# Designing a nanobody against the ribosomal silencing factor RsfS

The target is RsfS from a Caldisericota bacterium, a member of a protein family that keeps ribosomal subunits from joining. The site spans β-strands and neighbouring loops and helices, mixing aromatic, aliphatic and charged side chains.

Target sequence: MEKDYKKLVRIAARNLYNKQAENVFIYDVRNVSPFFDWVLVATGKNETHLRALLESLVEEMEKNFLSPHHIEGEEGKRWVVIDYKGFVVHIFLPEVRRYYEFDRIFEGMKKLRFVYRK

Starting nanobody (VHH), the binder: QVQLQESGGGLVQAGGSLRLSCKASGIIDRINTMTWYRQAPGKERELVALIYSNGRALTVDSVKGRFTISRDNVQNTVYLEMNNLKPEDTAVYYCNALRYNSFRNYWGQGTQVTVSS

Every structure and binding outcome described here is a computational prediction, not a measurement. Numbering is sequential along each chain and follows no antibody scheme. Each mutant is built from and compared with the running best, initially the starting nanobody.

## Asn105Asp

Problem: What happens when the binder's CDR3 amide at position 105 becomes an acid?

Solution: The substitution is expected to help and is carried forward. Asn105 rests against target Tyr99 and Tyr100. Aspartate keeps that packing and adds a hydrogen bond to Tyr99, plausibly because a carboxylate is a strong acceptor.

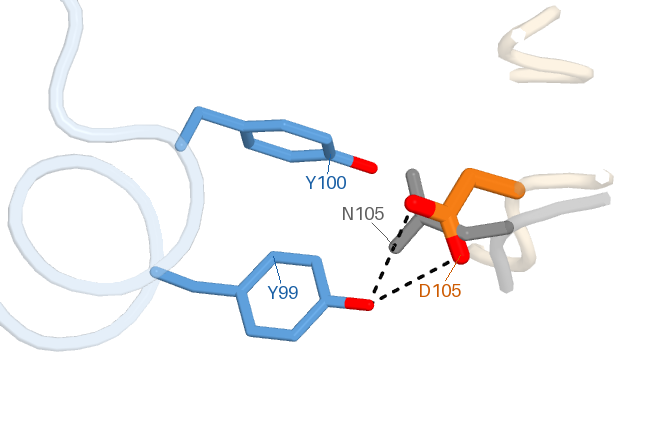
Asn105Asp beside target Tyr99 and Tyr100, with the old side chain gray, the new one orange and target residues blue. These views use one predicted model apiece and draw its polar contacts as dashes; the text goes by what most predictions agree on, which may be fewer bonds.

## Leu50Phe, Ser53Ala and Asn54Glu

Problem: How does CDR2 respond to an added ring, a lost hydroxyl and a new acid?

Solution: The modelled interface deteriorates sharply, and the mutant is discarded. No reliable pose emerges. In the running best, Leu50 touches target Phe102, while Ser53 and Asn54 hydrogen-bond to target Glu72 and Asp83, respectively. Glutamate might repel Asp83, but the three effects cannot be separated.

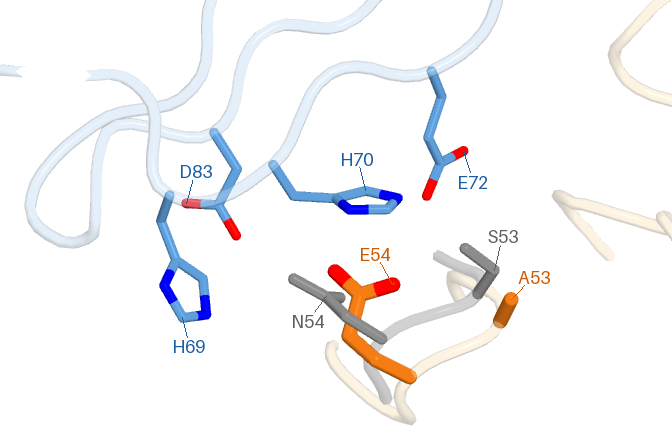
Asn54Glu and Ser53Ala near target His70, Glu72 and Asp83.

## Thr33Met

Problem: Does a longer, nonpolar side chain suit position 33 in CDR1?

Solution: This mutant outperforms the running best in silico and replaces it. Threonine's hydrogen bond to target Glu72 gives way to methionine packing on target Trp79, and binder Tyr100 now reaches target Val81. Better hydrophobic contact probably outweighs the losses, which include the bond from binder Asp105 to target Tyr99.

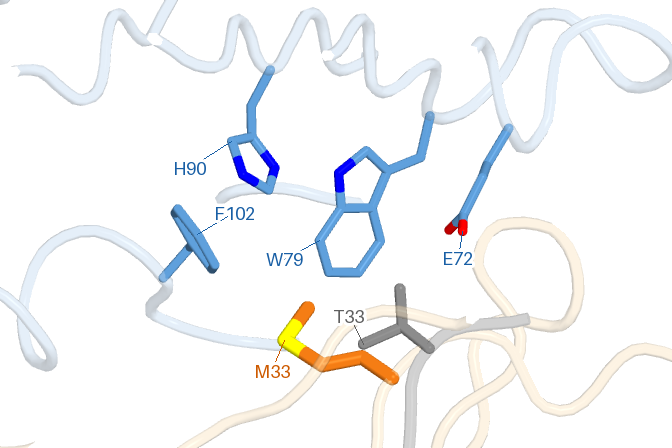
Thr33Met with target Glu72, Trp79, His90 and Phe102.

## Tyr52Trp and Leu58Glu

Problem: What follows from a larger aromatic and a new acid in CDR2?

Solution: The pair is predicted to destabilize the complex severely and is dropped. Tyr52 normally lies against target Phe36, Val81 and His90, hydrogen-bonding to the histidine, while Leu58 touches target Ser33. The mutant cannot be placed confidently, so crowding by tryptophan and burial of glutamate remain conjectures.

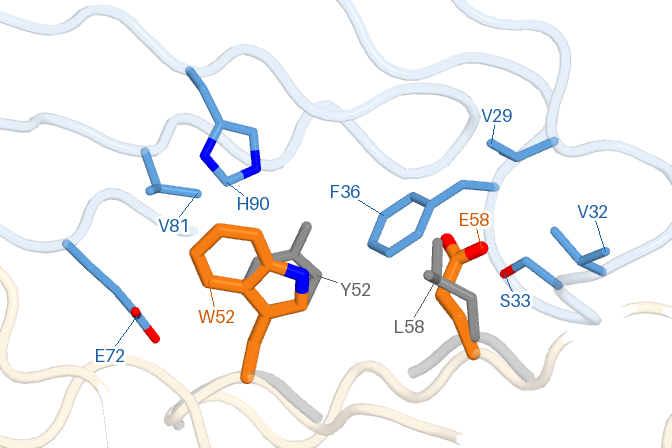
Tyr52Trp and Leu58Glu overlaid on the earlier pose, with target Ser33, Phe36, Val81 and His90.

## Ser53Ala and Asn54Val

Problem: What if these two polar CDR2 residues become nonpolar?

Solution: The mutant is predicted to bind more weakly, so the running best stands. Ala53 only grazes target Glu72, to which serine hydrogen-bonds. Val54 keeps asparagine's contact with target His70 but loses the bond to Asp83. Binder Tyr100 also loses its bond to Glu72. Leaving these carboxylates with fewer partners may be the cost.

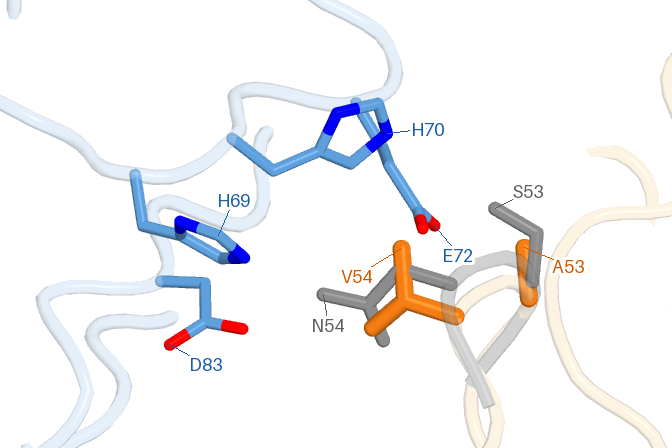
Ser53Ala and Asn54Val near target His70, Glu72 and Asp83.

## Asn54Ile

Problem: How does a hydrophobic substitution at CDR2 position 54 fare alone?

Solution: It underperforms in silico and is not kept. Isoleucine contacts target His70 and Asp83 without asparagine's hydrogen bond to the latter. At target Glu72, bonds from binder Tyr100 and the Ser53 backbone disappear, while one from Asn32 appears. A wholly nonpolar side chain may be a poor neighbour for Asp83.

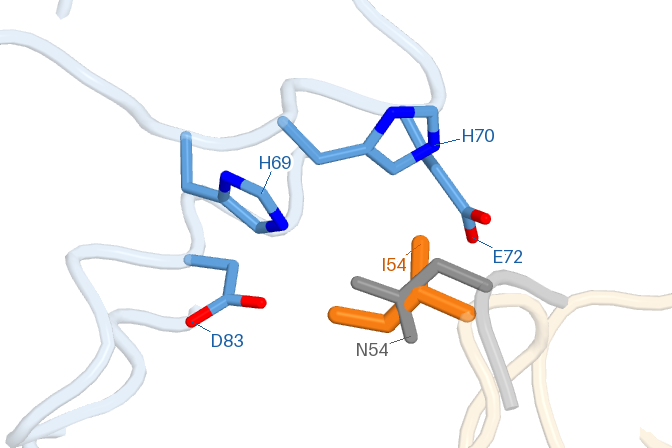
Asn54Ile among target His69, His70, Glu72 and Asp83.

## Asn101Trp and Asp105Met

Problem: What do two larger, hydrophobic residues do in CDR3?

Solution: They are expected to hurt badly, and neither is retained. In the running best, Asn101 lies against target Gly76 and Asp105 against target Tyr100. Tryptophan may be too bulky so near the target backbone, but without a dependable pose the cause stays open.

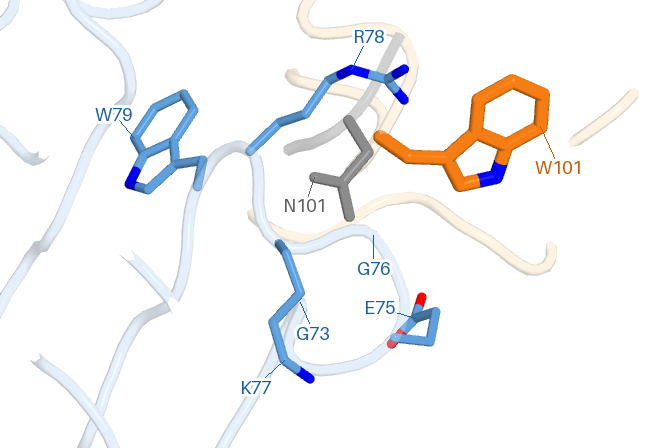
Asn101Trp overlaid on the earlier pose, near target Gly73, Glu75, Gly76 and Arg78.

## Tyr52Asp, Asn54Lys and Leu58Gln

Problem: How does CDR2 fare with an acid, a base and an amide at these positions?

Solution: The mutant underperforms by a wide margin in silico and is set aside. Its placement is uncertain. Aspartate lacks the ring that covers target Phe36, Val81 and His90, a plausible liability. However, the residues facing target Asp83 and Ser33 change too, so no single substitution can be blamed.

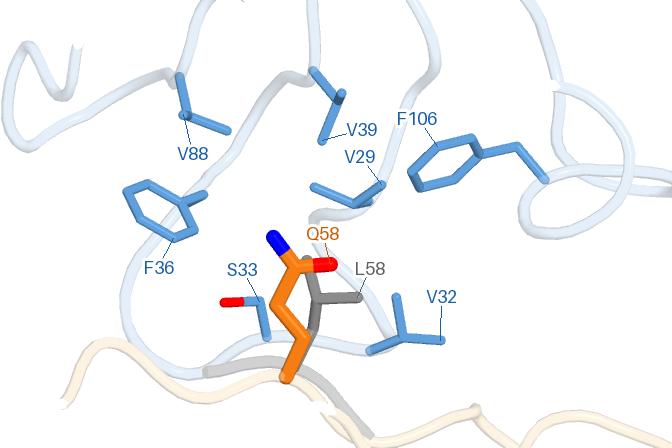
Leu58Gln overlaid on the earlier pose, near target Val32, Ser33, Phe36 and Phe106.

## Thr59Ile

Problem: What is the effect of exchanging this CDR2 threonine for another β-branched residue?

Solution: Binding is predicted to weaken, and threonine stays. Both residues make the same backbone-to-backbone hydrogen bond with target Val32, so the contacts do not explain the difference.

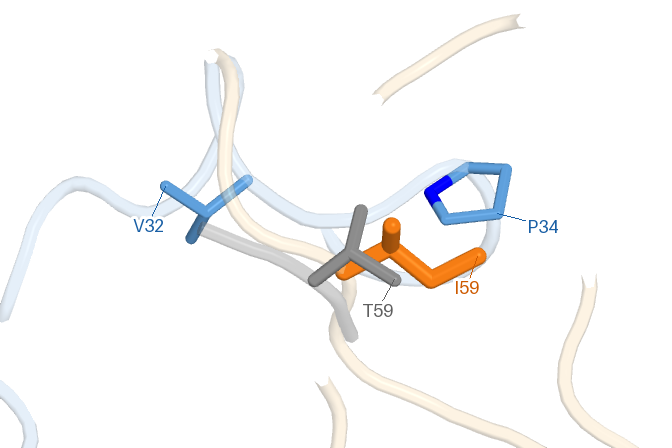
Thr59Ile beside target Val32 and Pro34.

## Asn54Thr and Phe103Val

Problem: What comes of placing small, branched residues in both CDR2 and CDR3?

Solution: The modelled interface improves greatly, making this the running best. Thr54 keeps contact with target His70 but gives up the bond to Asp83. Val103 still touches target Arg78 and Val96, losing phenylalanine's contact with Glu95. Binder Leu58 gains packing on target Phe106, and binder Asn101 on target Gly73.

The bonds around target Glu72 rearrange just as with Asn54Ile, so neither that shift nor losing the Asp83 bond explains the opposite outcomes. Compact side chains may let the binder seat better, but neither substitution can be credited alone.

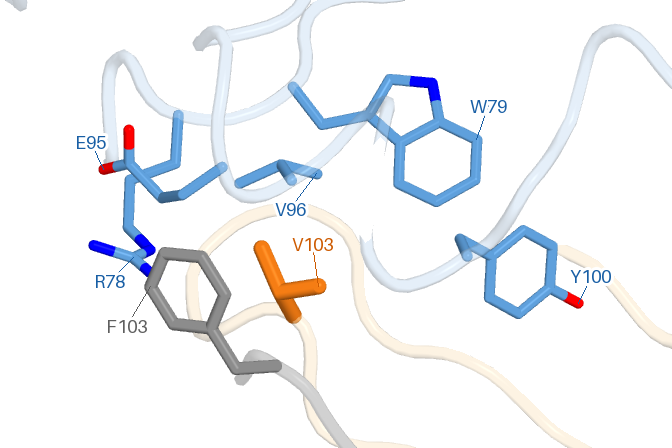
Phe103Val with target Arg78, Trp79, Glu95 and Val96.

## Arg104Glu

Problem: Does reversing a charge in the binder's CDR3 matter?

Solution: The mutant is predicted to bind more tightly and is adopted. The arginine has no persistent target contact, and glutamate merely brushes target Tyr100. Binder Leu58 loses a contact with target Val29. These changes offer no clear explanation, though longer-range electrostatics could contribute.

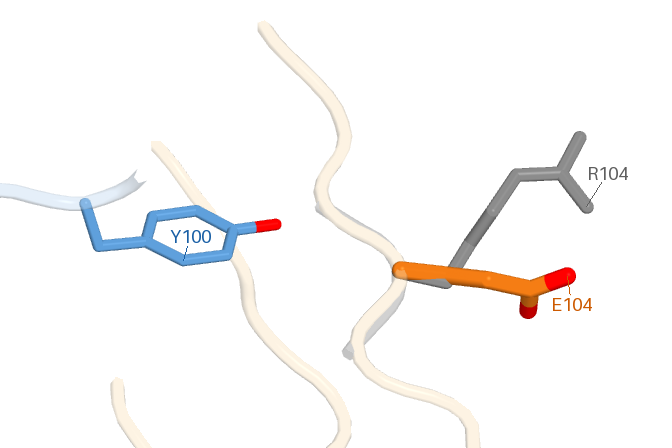
Arg104Glu near target Tyr100.

## Arg30Ser, Ala57Ser and Tyr100Phe

Problem: What results from one substitution in each of the binder's CDRs?

Solution: Together they are predicted to stabilize the complex, and all are carried forward. Ser30 forfeits arginine's salt bridge with target Glu75. Ser57 keeps the backbone bond to target Ser33 but loses alanine's contact with Phe35. Phe100 still covers target Glu72, Trp79 and Val81, though no longer Gly73, suggesting that the ring matters more than the hydroxyl.

New hydrogen bonds join binder Asn101 to the target's Glu75 backbone and binder Asp105 to target Tyr100. These may account for the gain, which belongs to the set as a whole.

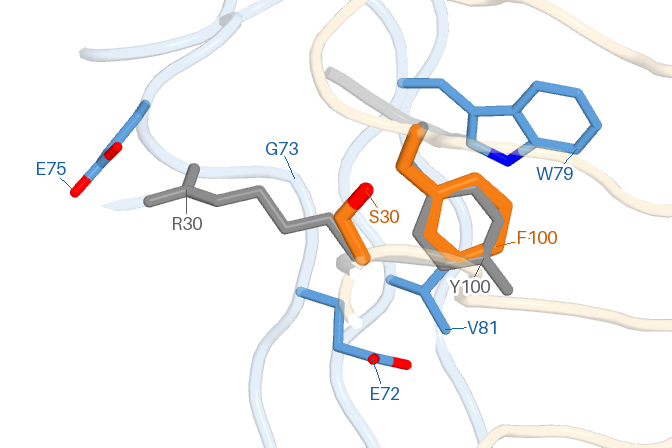
Tyr100Phe and Arg30Ser with target Glu72, Glu75, Trp79 and Val81.

## Thr54Asp

Problem: How does a short acid behave at CDR2 position 54?

Solution: It is expected to hurt, so Thr54 remains. Threonine's packing on target His70 is replaced by a negative charge close to target Asp83, and repulsion is the likely problem. Binder Arg56 also loses packing on target Asp83 and Lys85, and binder Tyr52 on target Val81.

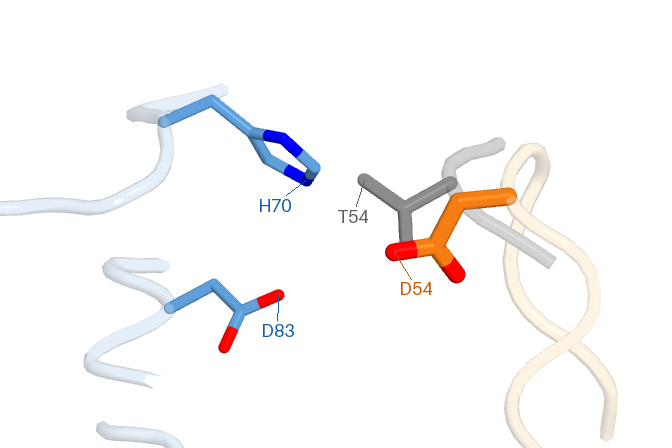
Thr54Asp beside target His70 and Asp83.

## Ser102Thr

Problem: Does an extra methyl group at this CDR3 position make a difference?

Solution: Predicted binding is essentially unchanged, and the running best stays. Either residue only skims target Arg78, so the methyl probably has little to engage.

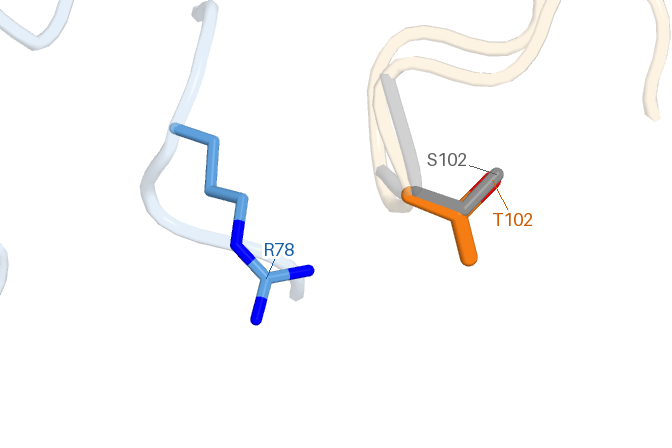
Ser102Thr near target Arg78.

## Tyr52Glu, Arg56Tyr and Ser57Asn

Problem: What happens when CDR2 loses one tyrosine, gains another and acquires an amide?

Solution: The modelled interface deteriorates greatly, and the mutant is not kept. Glu52 barely reaches target Val81, abandoning tyrosine's contacts with Phe36 and His90. Tyr56 touches target Phe36 and Val88 but lacks arginine's salt bridge to Asp83. Asn57 loses the backbone bond to target Ser33, and binder Thr59 loses its bond to target Val32. The loop appears to shift, though which substitution drives this is unresolved.

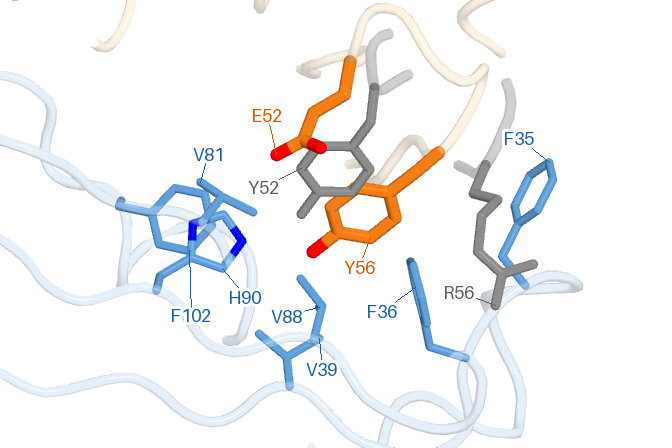
Arg56Tyr and Tyr52Glu with target Phe36, Val81, Val88 and His90.

## Arg56Ser

Problem: What does shortening this CDR2 arginine do on its own?

Solution: The mutant performs about the same in silico, and Arg56 is retained. Serine still touches target Phe35 and Phe36 but loses the salt bridge to Asp83 and the hydrogen bond to the Lys85 backbone. Those interactions apparently add little net benefit, perhaps because water competes for them.

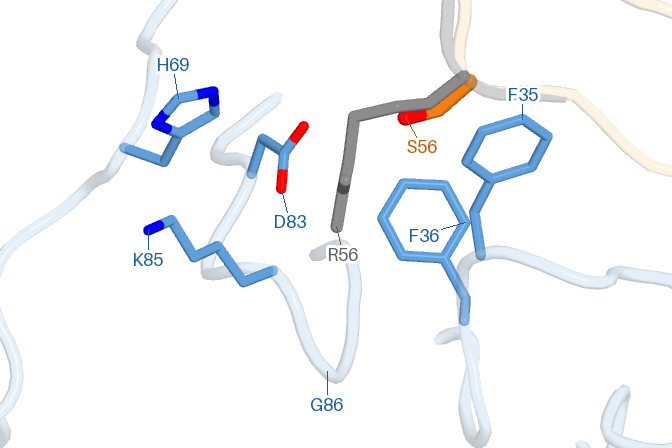
Arg56Ser with target Phe35, Phe36, Asp83 and Lys85.

## The final design and what the target favors

The best design carries Arg30Ser, Thr33Met, Asn54Thr, Ala57Ser, Tyr100Phe, Phe103Val, Arg104Glu and Asn105Asp. It far outperforms the starting nanobody in silico, with a confidently predicted interface.

Final sequence: QVQLQESGGGLVQAGGSLRLSCKASGIIDSINMMTWYRQAPGKERELVALIYSTGRSLTVDSVKGRFTISRDNVQNTVYLEMNNLKPEDTAVYYCNALRFNSVEDYWGQGTQVTVSS

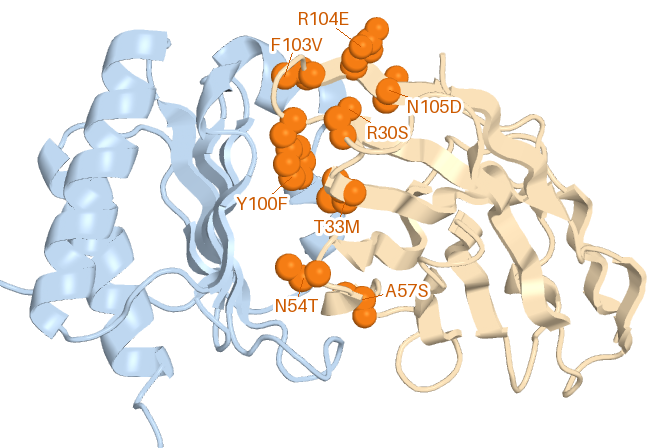
The final complex, with the target pale blue, the binder pale orange and side chains that differ from the start as orange spheres.

The predictions favor hydrophobic cover for the target's strands: binder Met33, Leu98 and Phe100 on target Trp79, and binder Tyr52 on target Phe36, Val81 and His90. Every mutant lacking Tyr52 fares far worse, although each carries other substitutions. Binder Leu47, Leu50, Leu58 and Val60 extend the nonpolar contact to target Phe102, Ile105 and Phe106, and the compact Val103 suits target Arg78 and Val96.

Around this core, the models favor small polar partners: binder Asn32 and Ser53 for target Glu72, Asn101 for the target backbone at Glu75 and Gly76, and Asp105 for target Tyr100. Binder positions 57 and 59 hold the target's Val32–Ser33 loop through backbone bonds, with threonine preferred to isoleucine at 59. Binder position 54 does best as the small, neutral, polar threonine, tested only alongside Val103, and position 104 prefers glutamate to arginine. Positions 56 and 102 tolerate the substitutions tried singly.

The predictions argue against an acid or a wholly hydrophobic residue at binder position 54, beside target Asp83. They also discourage combinations that remove Tyr52, strip the polar groups from positions 53 and 54, or put large hydrophobic residues at 101 and 105.